Mutational analysis of a nanobody designed against YgiN

The target was the quinol monooxygenase YgiN from Bacillales: MSKYSLLGKFTVQEGKRDTLTDILLKAAESMMNLDECQIYLVNISEVELNTVYVYEVWRDEEAHQASLTLEATQTLIKRAKPIITGMERICTLKTVGGKGV

The starting nanobody, numbered sequentially like the target rather than by an antibody scheme, was: QVQLVESGGGLVQPGGSLRLSCAASGFSISFLDMGWYRQAPGKQRELVARFLNDGSTDYADSVKGRFTISGDNAKNTVYLQMNSLKPEDTAVYYCNAESKYIRSSGESNDYWGQGTQVTVSS

Here is the predicted structure of the unmutated complex.
């Protein structure tokens, strides 16, 4: 059964990447008890110093949409909004299988 | 990509009420400036109400005191409560979303629903 996957990119104020990373890692912790979210990875680049990439794998698109309304997600958004300068959905993907899923 | 789905339109008598809903998907409404616009036949589209991502609101003079816009983050939905409806409120009502946060080459940061008809007729 295929899964709904997405790669997102956040651009952050200069000097605030570690702060955003910590906020996003707390969001990843809240996903540990949510079976609908199978992978939630927070990634940084050694070249793009003001970005954070998040790779997510969800049971389906409806599960991801429902996550947007969770209290934990809304708390994450409130904390992140003051330091984010942009966000982009790089791609959405149909995950057909692989190690880790 | 933000997708917007309106609902709640219909036929109502003068003095009546309707509640329009605009369900957003793709992004949280916390990142969106949401609004309702309307267009009557033969007329230019006009702003009705805005609900900004900081929670502030703005209204067209013609609807102040009668219409209320609100957001519900738990349902990722914006509402327009329309009271004391008049025949001149008859129009197609469109939900709109804008974001200063969404960045994408070649992608608009201005999103529209397909519209919902409101008809106020005696």
């Amino acid at each position: 059964m295929s899964k709904y996957s997405l790669l997102g990119k956040f651009t952050v104020q200069e000097g605030k990447r570690d702060t955003l990373t910590d906020i996003l890692l707390k969001a990843a912790e809240s996903m540990m008890n949510l079976d609908e979210c199978q992978i939630y990875l927070v990634n940084i680049s050694e070249v793009e110093l003001n970005t954070v990439y998040v790779y997510e794998v969800w049971r389906d698109e409806e599960a991801h949409q429902a996550s947007l309304t969770l209290e934990a997600t809304q708390t994450l958004i409130k904390r992140a909004k003051p330091i984010i300068t942009g966000m982009e959905r790089i791609c959405t993907l149909k995950t057909v299988g692989g190690k880790g899923v | 990509q933000v997708q917007l789905v309106e609902s709640g339109g219909g036929l109502v008598q003068p003095g009546g009420s309707l509640r329009l809903s605009c369900a957003a998907s793709g992004f949280s409404i916390s990142f969106l400036d949401m609004g309702w616009y309307r267009q009557a036949p033969g007329k230019q589209r006009e702003l009705v109400a805005r609900f900004l991502n900081d929670g502030s609101t703005d209204y067209a003079d013609s609807v102040k005191g009668r219409f209320t816009i609100s957001g519900d983050n738990a349902k990722n939905t914006v509402y327009l409560q329309m009271n004391s409806l008049k025949p001149e409120d008859t129009a197609v009502y469109y939900c709109n979303a804008e974001s200063k946060y969404i960045r994408s080459s070649g992608e608009s940061n201005d999103y529209w629903g397909q519209g919902t008809q409101v008809t106020v007729s005696s």

All structures and effects were computed, and none was confirmed by experiment.

The Phe27→Ser + Ser30→Pro + Phe31→Tyr mutant was predicted to bind far more weakly than the starting design. In CDR1, Phe27 had rested on target Met87, Phe31 on target Ile77, Lys81 and Met87, and the Ser30 backbone had hydrogen-bonded to target Lys81. The mutant could not be placed reliably. Lost nonpolar surface or a backbone constrained by proline may have been responsible.

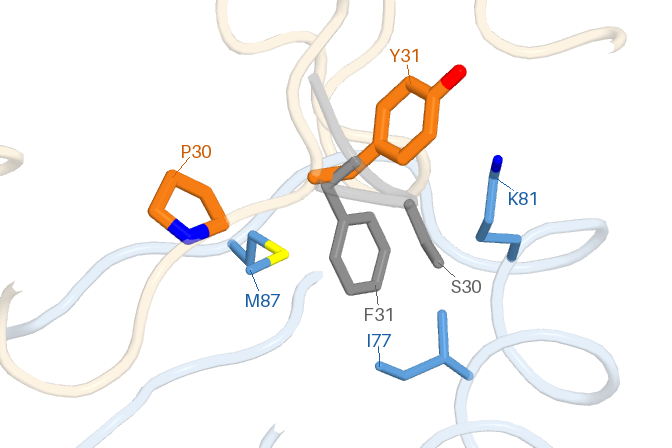
Phe31→Tyr and Ser30→Pro overlaid on the starting pose near target Ile77, Lys81 and Met87, with old side chains gray, new ones orange and target residues blue. Dashes in these pictures mark polar contacts in a single prediction; some don't hold up in repeat predictions, and the text doesn't count them.

Following Ser30→Gly + Asn53→Gln + Tyr101→Asn, the predicted complex was much less stable. All three original residues had engaged target Lys81, and Tyr101 in CDR3 had also covered target Met87 and paired with its backbone. No credible binding mode emerged, perhaps because small, polar asparagine could not replace the ring.

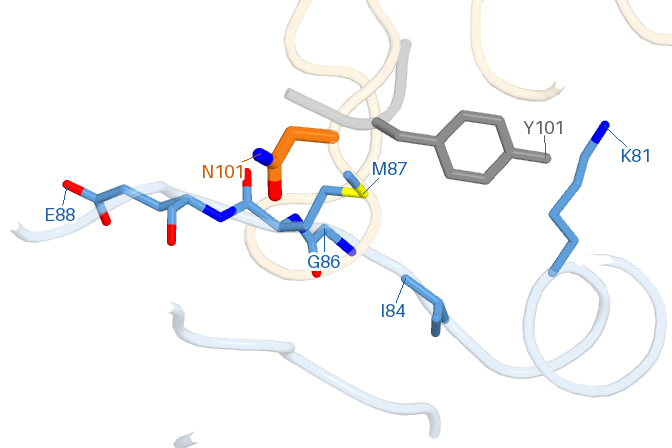
Tyr101→Asn overlaid on the starting pose near target Lys81, Ile84 and Met87.

Tyr101→Arg alone was strongly unfavorable for predicted binding. The model again found no dependable arrangement, showing that this position mattered by itself. A flexible cation probably suited the surface of target Met87 and the positively charged Lys81 less well than an aromatic ring.

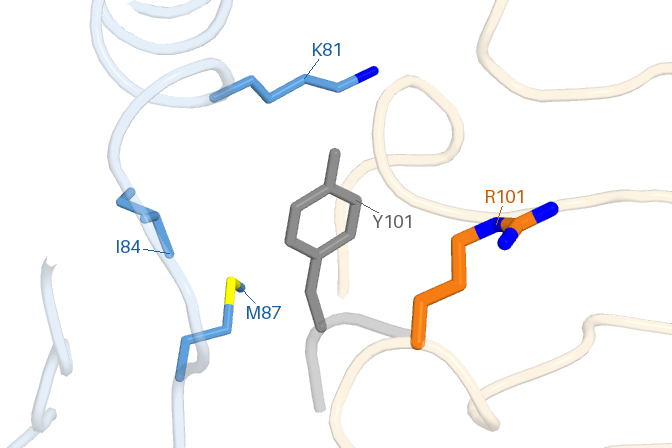
Tyr101→Arg overlaid on the starting pose near target Lys81, Ile84 and Met87.

Against the starting design, Phe31→Leu + Ile102→Tyr + Ser104→Gly gave far inferior predicted binding. Ile102 and Ser104 had only grazed target Met87 and Glu88, respectively, so shrinking the well-packed Phe31 was a plausible cause. The mutant's placement was too uncertain to check this.

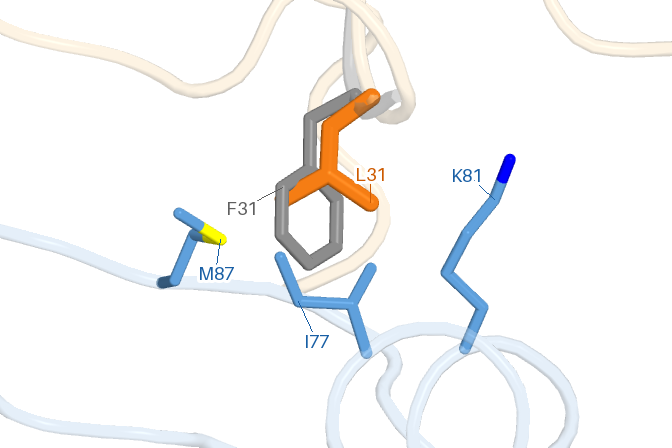
Phe31→Leu overlaid on the starting pose near target Ile77, Lys81 and Met87.

With Phe27→Leu + Tyr101→Val + Ile102→Met, the modelled complex lost much of its stability and had no well-defined geometry. Two rings lying against target Met87 had become smaller aliphatic groups, suggesting that hydrophobicity without the right size and shape was insufficient.

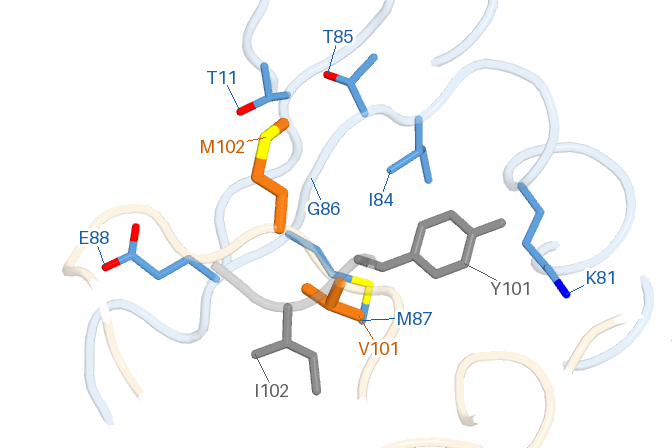
Tyr101→Val and Ile102→Met overlaid on the starting pose near target Lys81, Ile84 and Met87.

Phe31→Trp was strongly favorable for predicted binding and became the current lead. The indole kept the contacts with target Ile77, Lys81 and Met87 and also reached Ile84, apparently filling this largely nonpolar patch more completely. Nearby, binder Ser28 and Ser30 gained hydrogen bonds to target Gln74, and Ser30 settled against target Ile77, while framework Ser25 lost its packing on target Gln65.

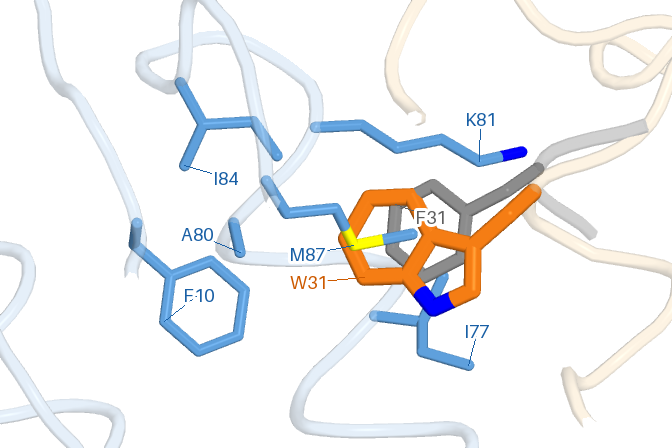
Phe31→Trp among target Phe10, Ile77, Lys81, Ile84 and Met87.

Compared with the current lead, Phe27→Tyr + Ser28→Asp + Tyr101→Phe was predicted to bind far less well. Phe27 had lain against target Met87 and Arg89, Ser28 had bonded to target Gln74, and Tyr101 had covered target Lys81, Ile84 and Met87. No trustworthy new contacts were available to explain why the conservative ring changes, the added charge or their combination cost so much.

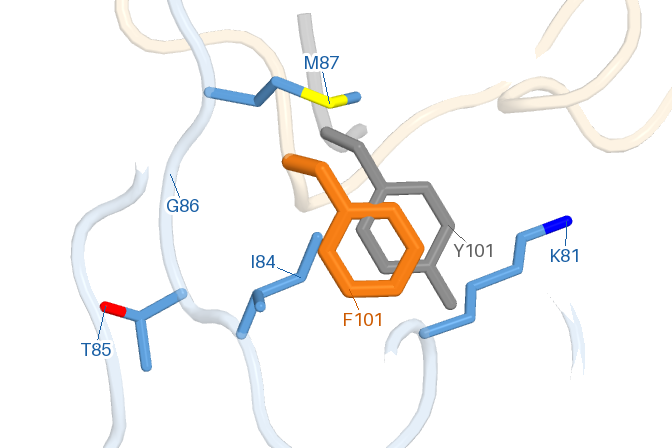
Tyr101→Phe beside target Lys81, Ile84 and Met87.

After Ile102→Val, the predicted complex was less stable. Valine still touched target Met87, but binder Tyr101 no longer packed against that residue. The extra carbon of isoleucine may have helped seat the neighboring ring.

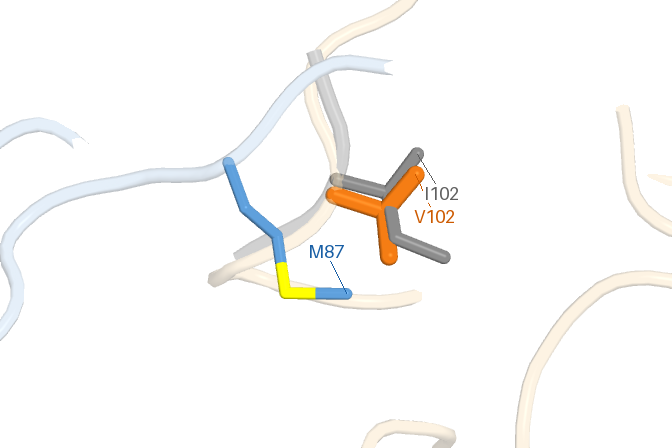
Ile102→Val beside target Met87.

Phe27→Trp + Ile102→Pro + Ser105→Gly was roughly neutral for predicted binding and was not kept. Trp27 added target Glu88 to its contacts, and binder Ser104 gained hydrogen bonds to the same residue. However, Pro102 only brushed the target, Tyr101 lost its packing on target Lys81 and its backbone pairing with Met87, and Asn53 lost its side-chain bond to Lys81. Gains and losses seemed to cancel.

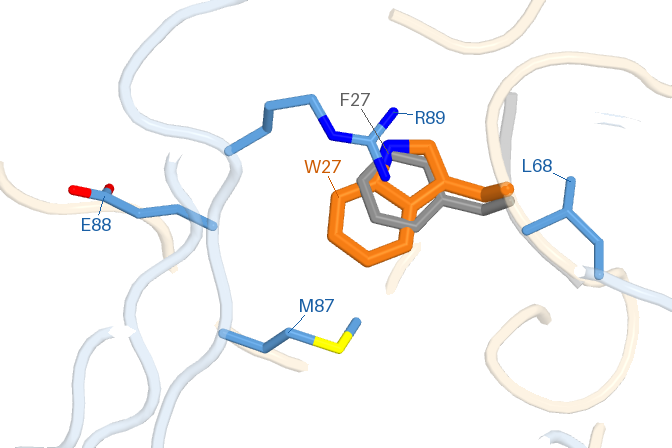
Phe27→Trp near target Leu68, Met87, Glu88 and Arg89.

The Trp31→Phe + Tyr101→Phe + Arg103→Pro mutant fell far below the current lead in predicted binding and could not be positioned with confidence. It gave up the beneficial indole, and proline removed the amide hydrogen at position 103, where the backbone had paired with target Met87. Either change could have contributed, as could the lost hydroxyl at 101.

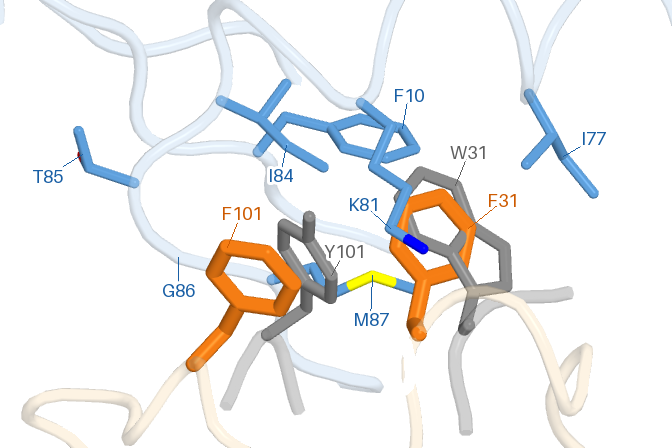
Trp31→Phe and Tyr101→Phe near target Ile77, Lys81, Ile84 and Met87.

Following Ser30→Leu, the modelled complex was about equally stable, and serine was retained. Leucine lay against target Gln74 and Ile77 and kept the backbone bond to Lys81. The hydrogen bonds from binder positions 28 and 30 to Gln74 disappeared, perhaps offset by this packing and new framework contacts with target Thr69.

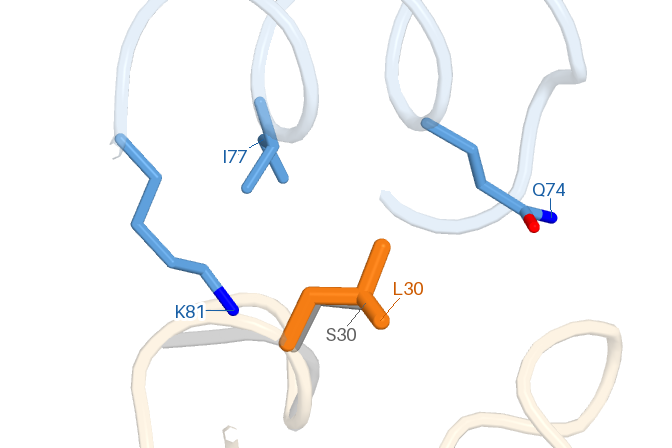
Ser30→Leu beside target Gln74, Ile77 and Lys81.

Phe27→Gly + Ser28→Ala + Arg103→Phe was highly unfavorable for predicted binding, leaving no convincing pose. The mutations removed the ring against target Met87 and Arg89, a hydroxyl bonded to target Gln74, and the arginine that had bonded to the backbone of target Thr85. Their separate costs could not be resolved.

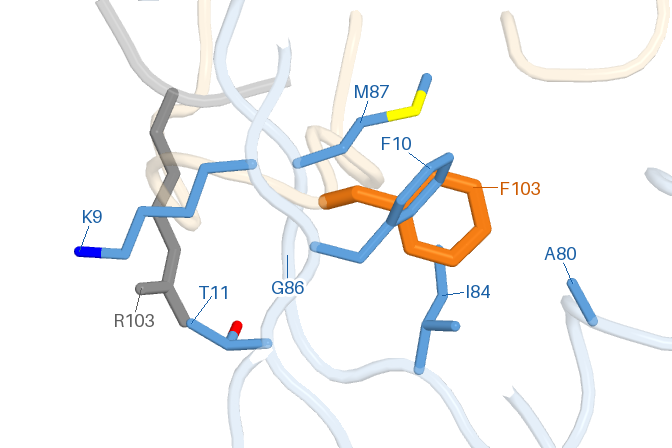
Arg103→Phe overlaid on the lead's pose near target Phe10, Ile84, Gly86 and Met87.

Ser28→Ala + Asn53→Asp + Asn109→Glu showed predicted binding superior to that of the current lead and replaced it. In CDR2, Asp53 turned a hydrogen bond with target Lys81 into a salt bridge while keeping the backbone bond. Ala28 gave up its bond to target Gln74, and position 109 had no persistent contact before or after. The charge pair was the likeliest source of the gain, although it was not tested alone.

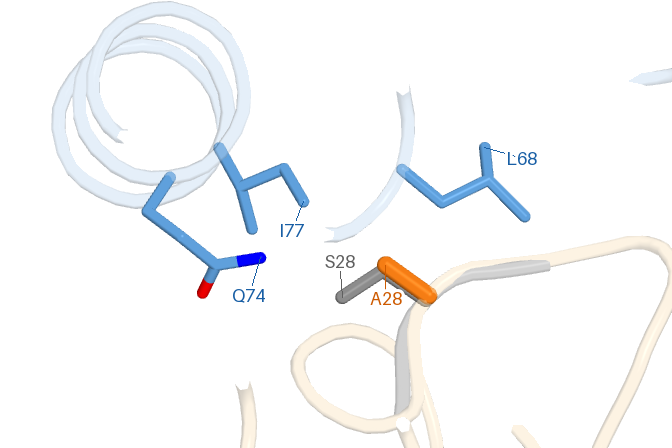
Ser28→Ala near target Leu68, Gln74 and Ile77.

With Ile102→Asp, the predicted complex was far less stable. Aspartate scarcely reached target Met87, and a new contact between framework Asn76 and target Thr69 did not compensate. Like the valine result, this suggested that the methionine was best met by a sizable nonpolar side chain.

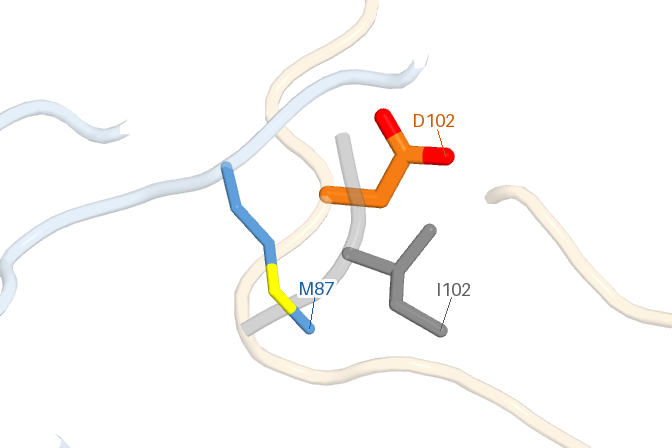
Ile102→Asp beside target Met87.

Ser30→Gly + Leu52→Tyr + Ser104→Thr had an essentially neutral effect on predicted binding and was set aside. Gly30 lost the contacts with target Gln74 and Ile77 but kept the backbone bond to Lys81. Position 52 stayed clear of the target, Thr104 skimmed target Glu88, and binder Gln1 gained a bond to the backbone of target Arg89.

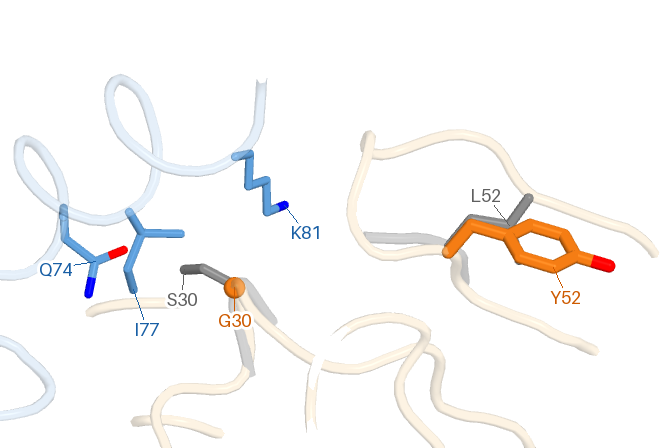
Ser30→Gly and Leu52→Tyr, shown with target Gln74, Ile77 and Lys81.

Ser30→Gly alone was nearly indistinguishable from the current lead in predicted binding, and the lead was unchanged. Only the backbone bond to target Lys81 remained at this position, implying that the serine side chain contributed little.

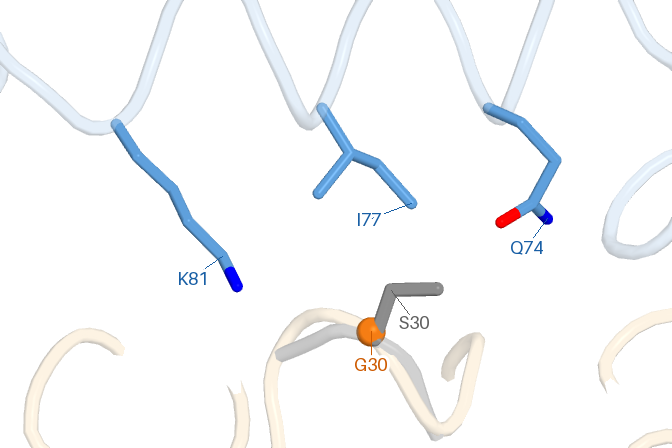
Ser30→Gly near target Gln74, Ile77 and Lys81.

After Phe27→Val + Tyr101→Glu + Ser105→Tyr, the computed complex was much less stable. Val27 no longer reached target Met87 or Arg89. Glu101 kept its backbone pairing but packed on target Thr85 instead of Lys81, Ile84 and Met87, and binder Asp53 lost its hold on Lys81. New contacts from Tyr105 to target Arg89 and Cys91 apparently could not make up for these losses.

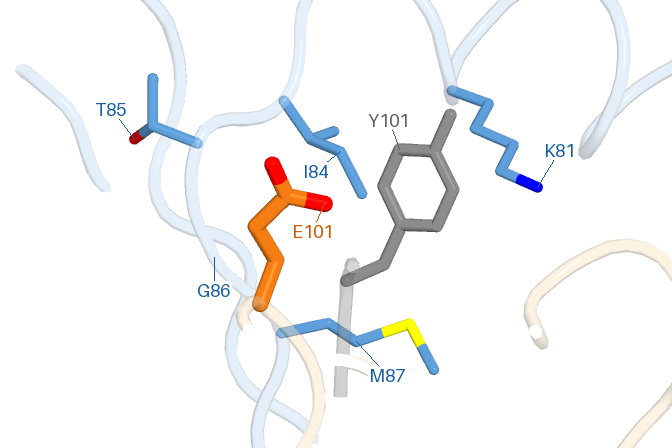
Tyr101→Glu near target Lys81, Ile84, Thr85 and Met87.

Met34→Ile + Ser104→Thr + Ser105→Arg was favorable for predicted binding and became the current lead. None of the replaced residues had made lasting target contacts, and Ile34 made none either. Thr104 lightly touched target Glu88 and the Arg105 backbone hydrogen-bonded to it, while binder Arg103 lost its bond to target Thr85. The added positive charge may have complemented Glu88, but no salt bridge appeared and no mutation could be credited individually.

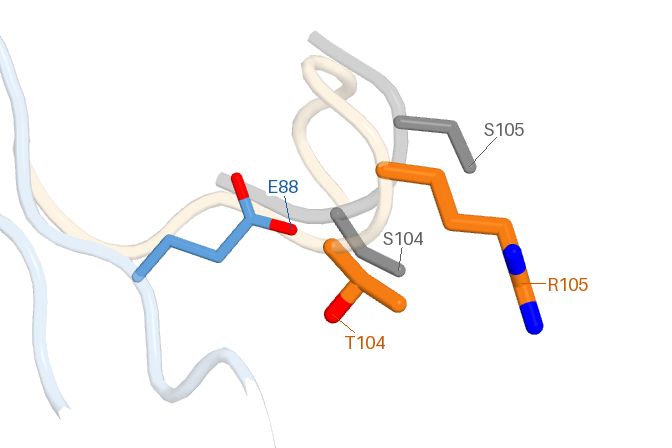
Ser105→Arg and Ser104→Thr beside target Glu88.

Set against the current lead, Ser30→His + Thr104→Arg + Arg105→Tyr gave inferior predicted binding. His30 packed against target Gln74 in place of a hydrogen bond, Arg104 made only slight contact with target Glu88, and Tyr105 kept the backbone bond to it. Binder Trp31 lost contact with target Phe10, and framework Asn73 with target Gln74, hinting that the larger histidine had shifted CDR1, though the CDR3 changes may also have mattered.

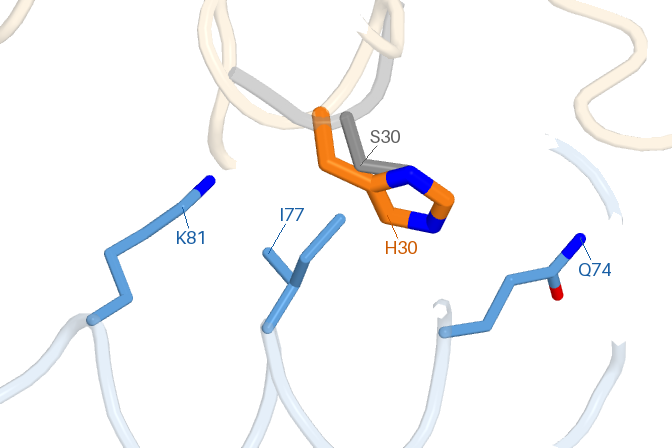
Ser30→His beside target Gln74, Ile77 and Lys81.

The best design carried Ser28→Ala + Phe31→Trp + Met34→Ile + Asn53→Asp + Ser104→Thr + Ser105→Arg + Asn109→Glu and was predicted to bind far better than the start, with a confidently modelled interface. Its sequence was: QVQLVESGGGLVQPGGSLRLSCAASGFAISWLDIGWYRQAPGKQRELVARFLDDGSTDYADSVKGRFTISGDNAKNTVYLQMNSLKPEDTAVYYCNAESKYIRTRGESEDYWGQGTQVTVSS

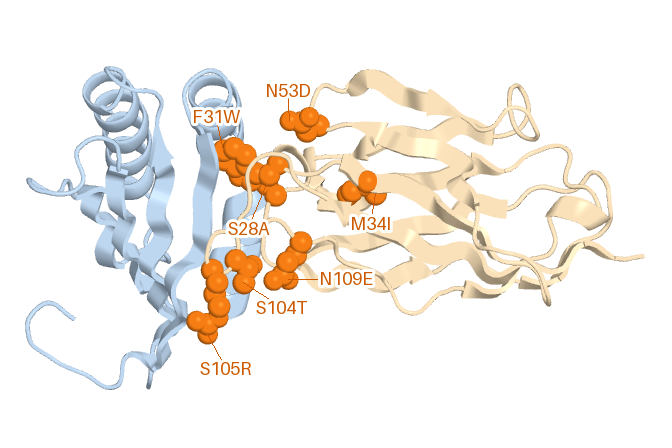
The final complex, with the target pale blue, the binder pale orange and side chains differing from the start as orange spheres.

Overall, the predictions favored large hydrophobic side chains around target Met87 and Lys81. Tryptophan at binder position 31, reaching target Phe10, Ile77 and Ile84 as well, gave the clearest gain. It was supported by Tyr101, Ile102 and a ring at 27, with the backbones of 101 and 103 paired to Met87. Aspartate at 53 opposite Lys81 and arginine at 105 near target Glu88 were favored as parts of combined mutations. Position 30 accepted serine, glycine or leucine, each preserving its backbone bond to Lys81. The predictions disfavored arginine at 101 and valine or aspartate at 102, as well as every combination that replaced Tyr101 or put a nonaromatic residue at 27 or 31.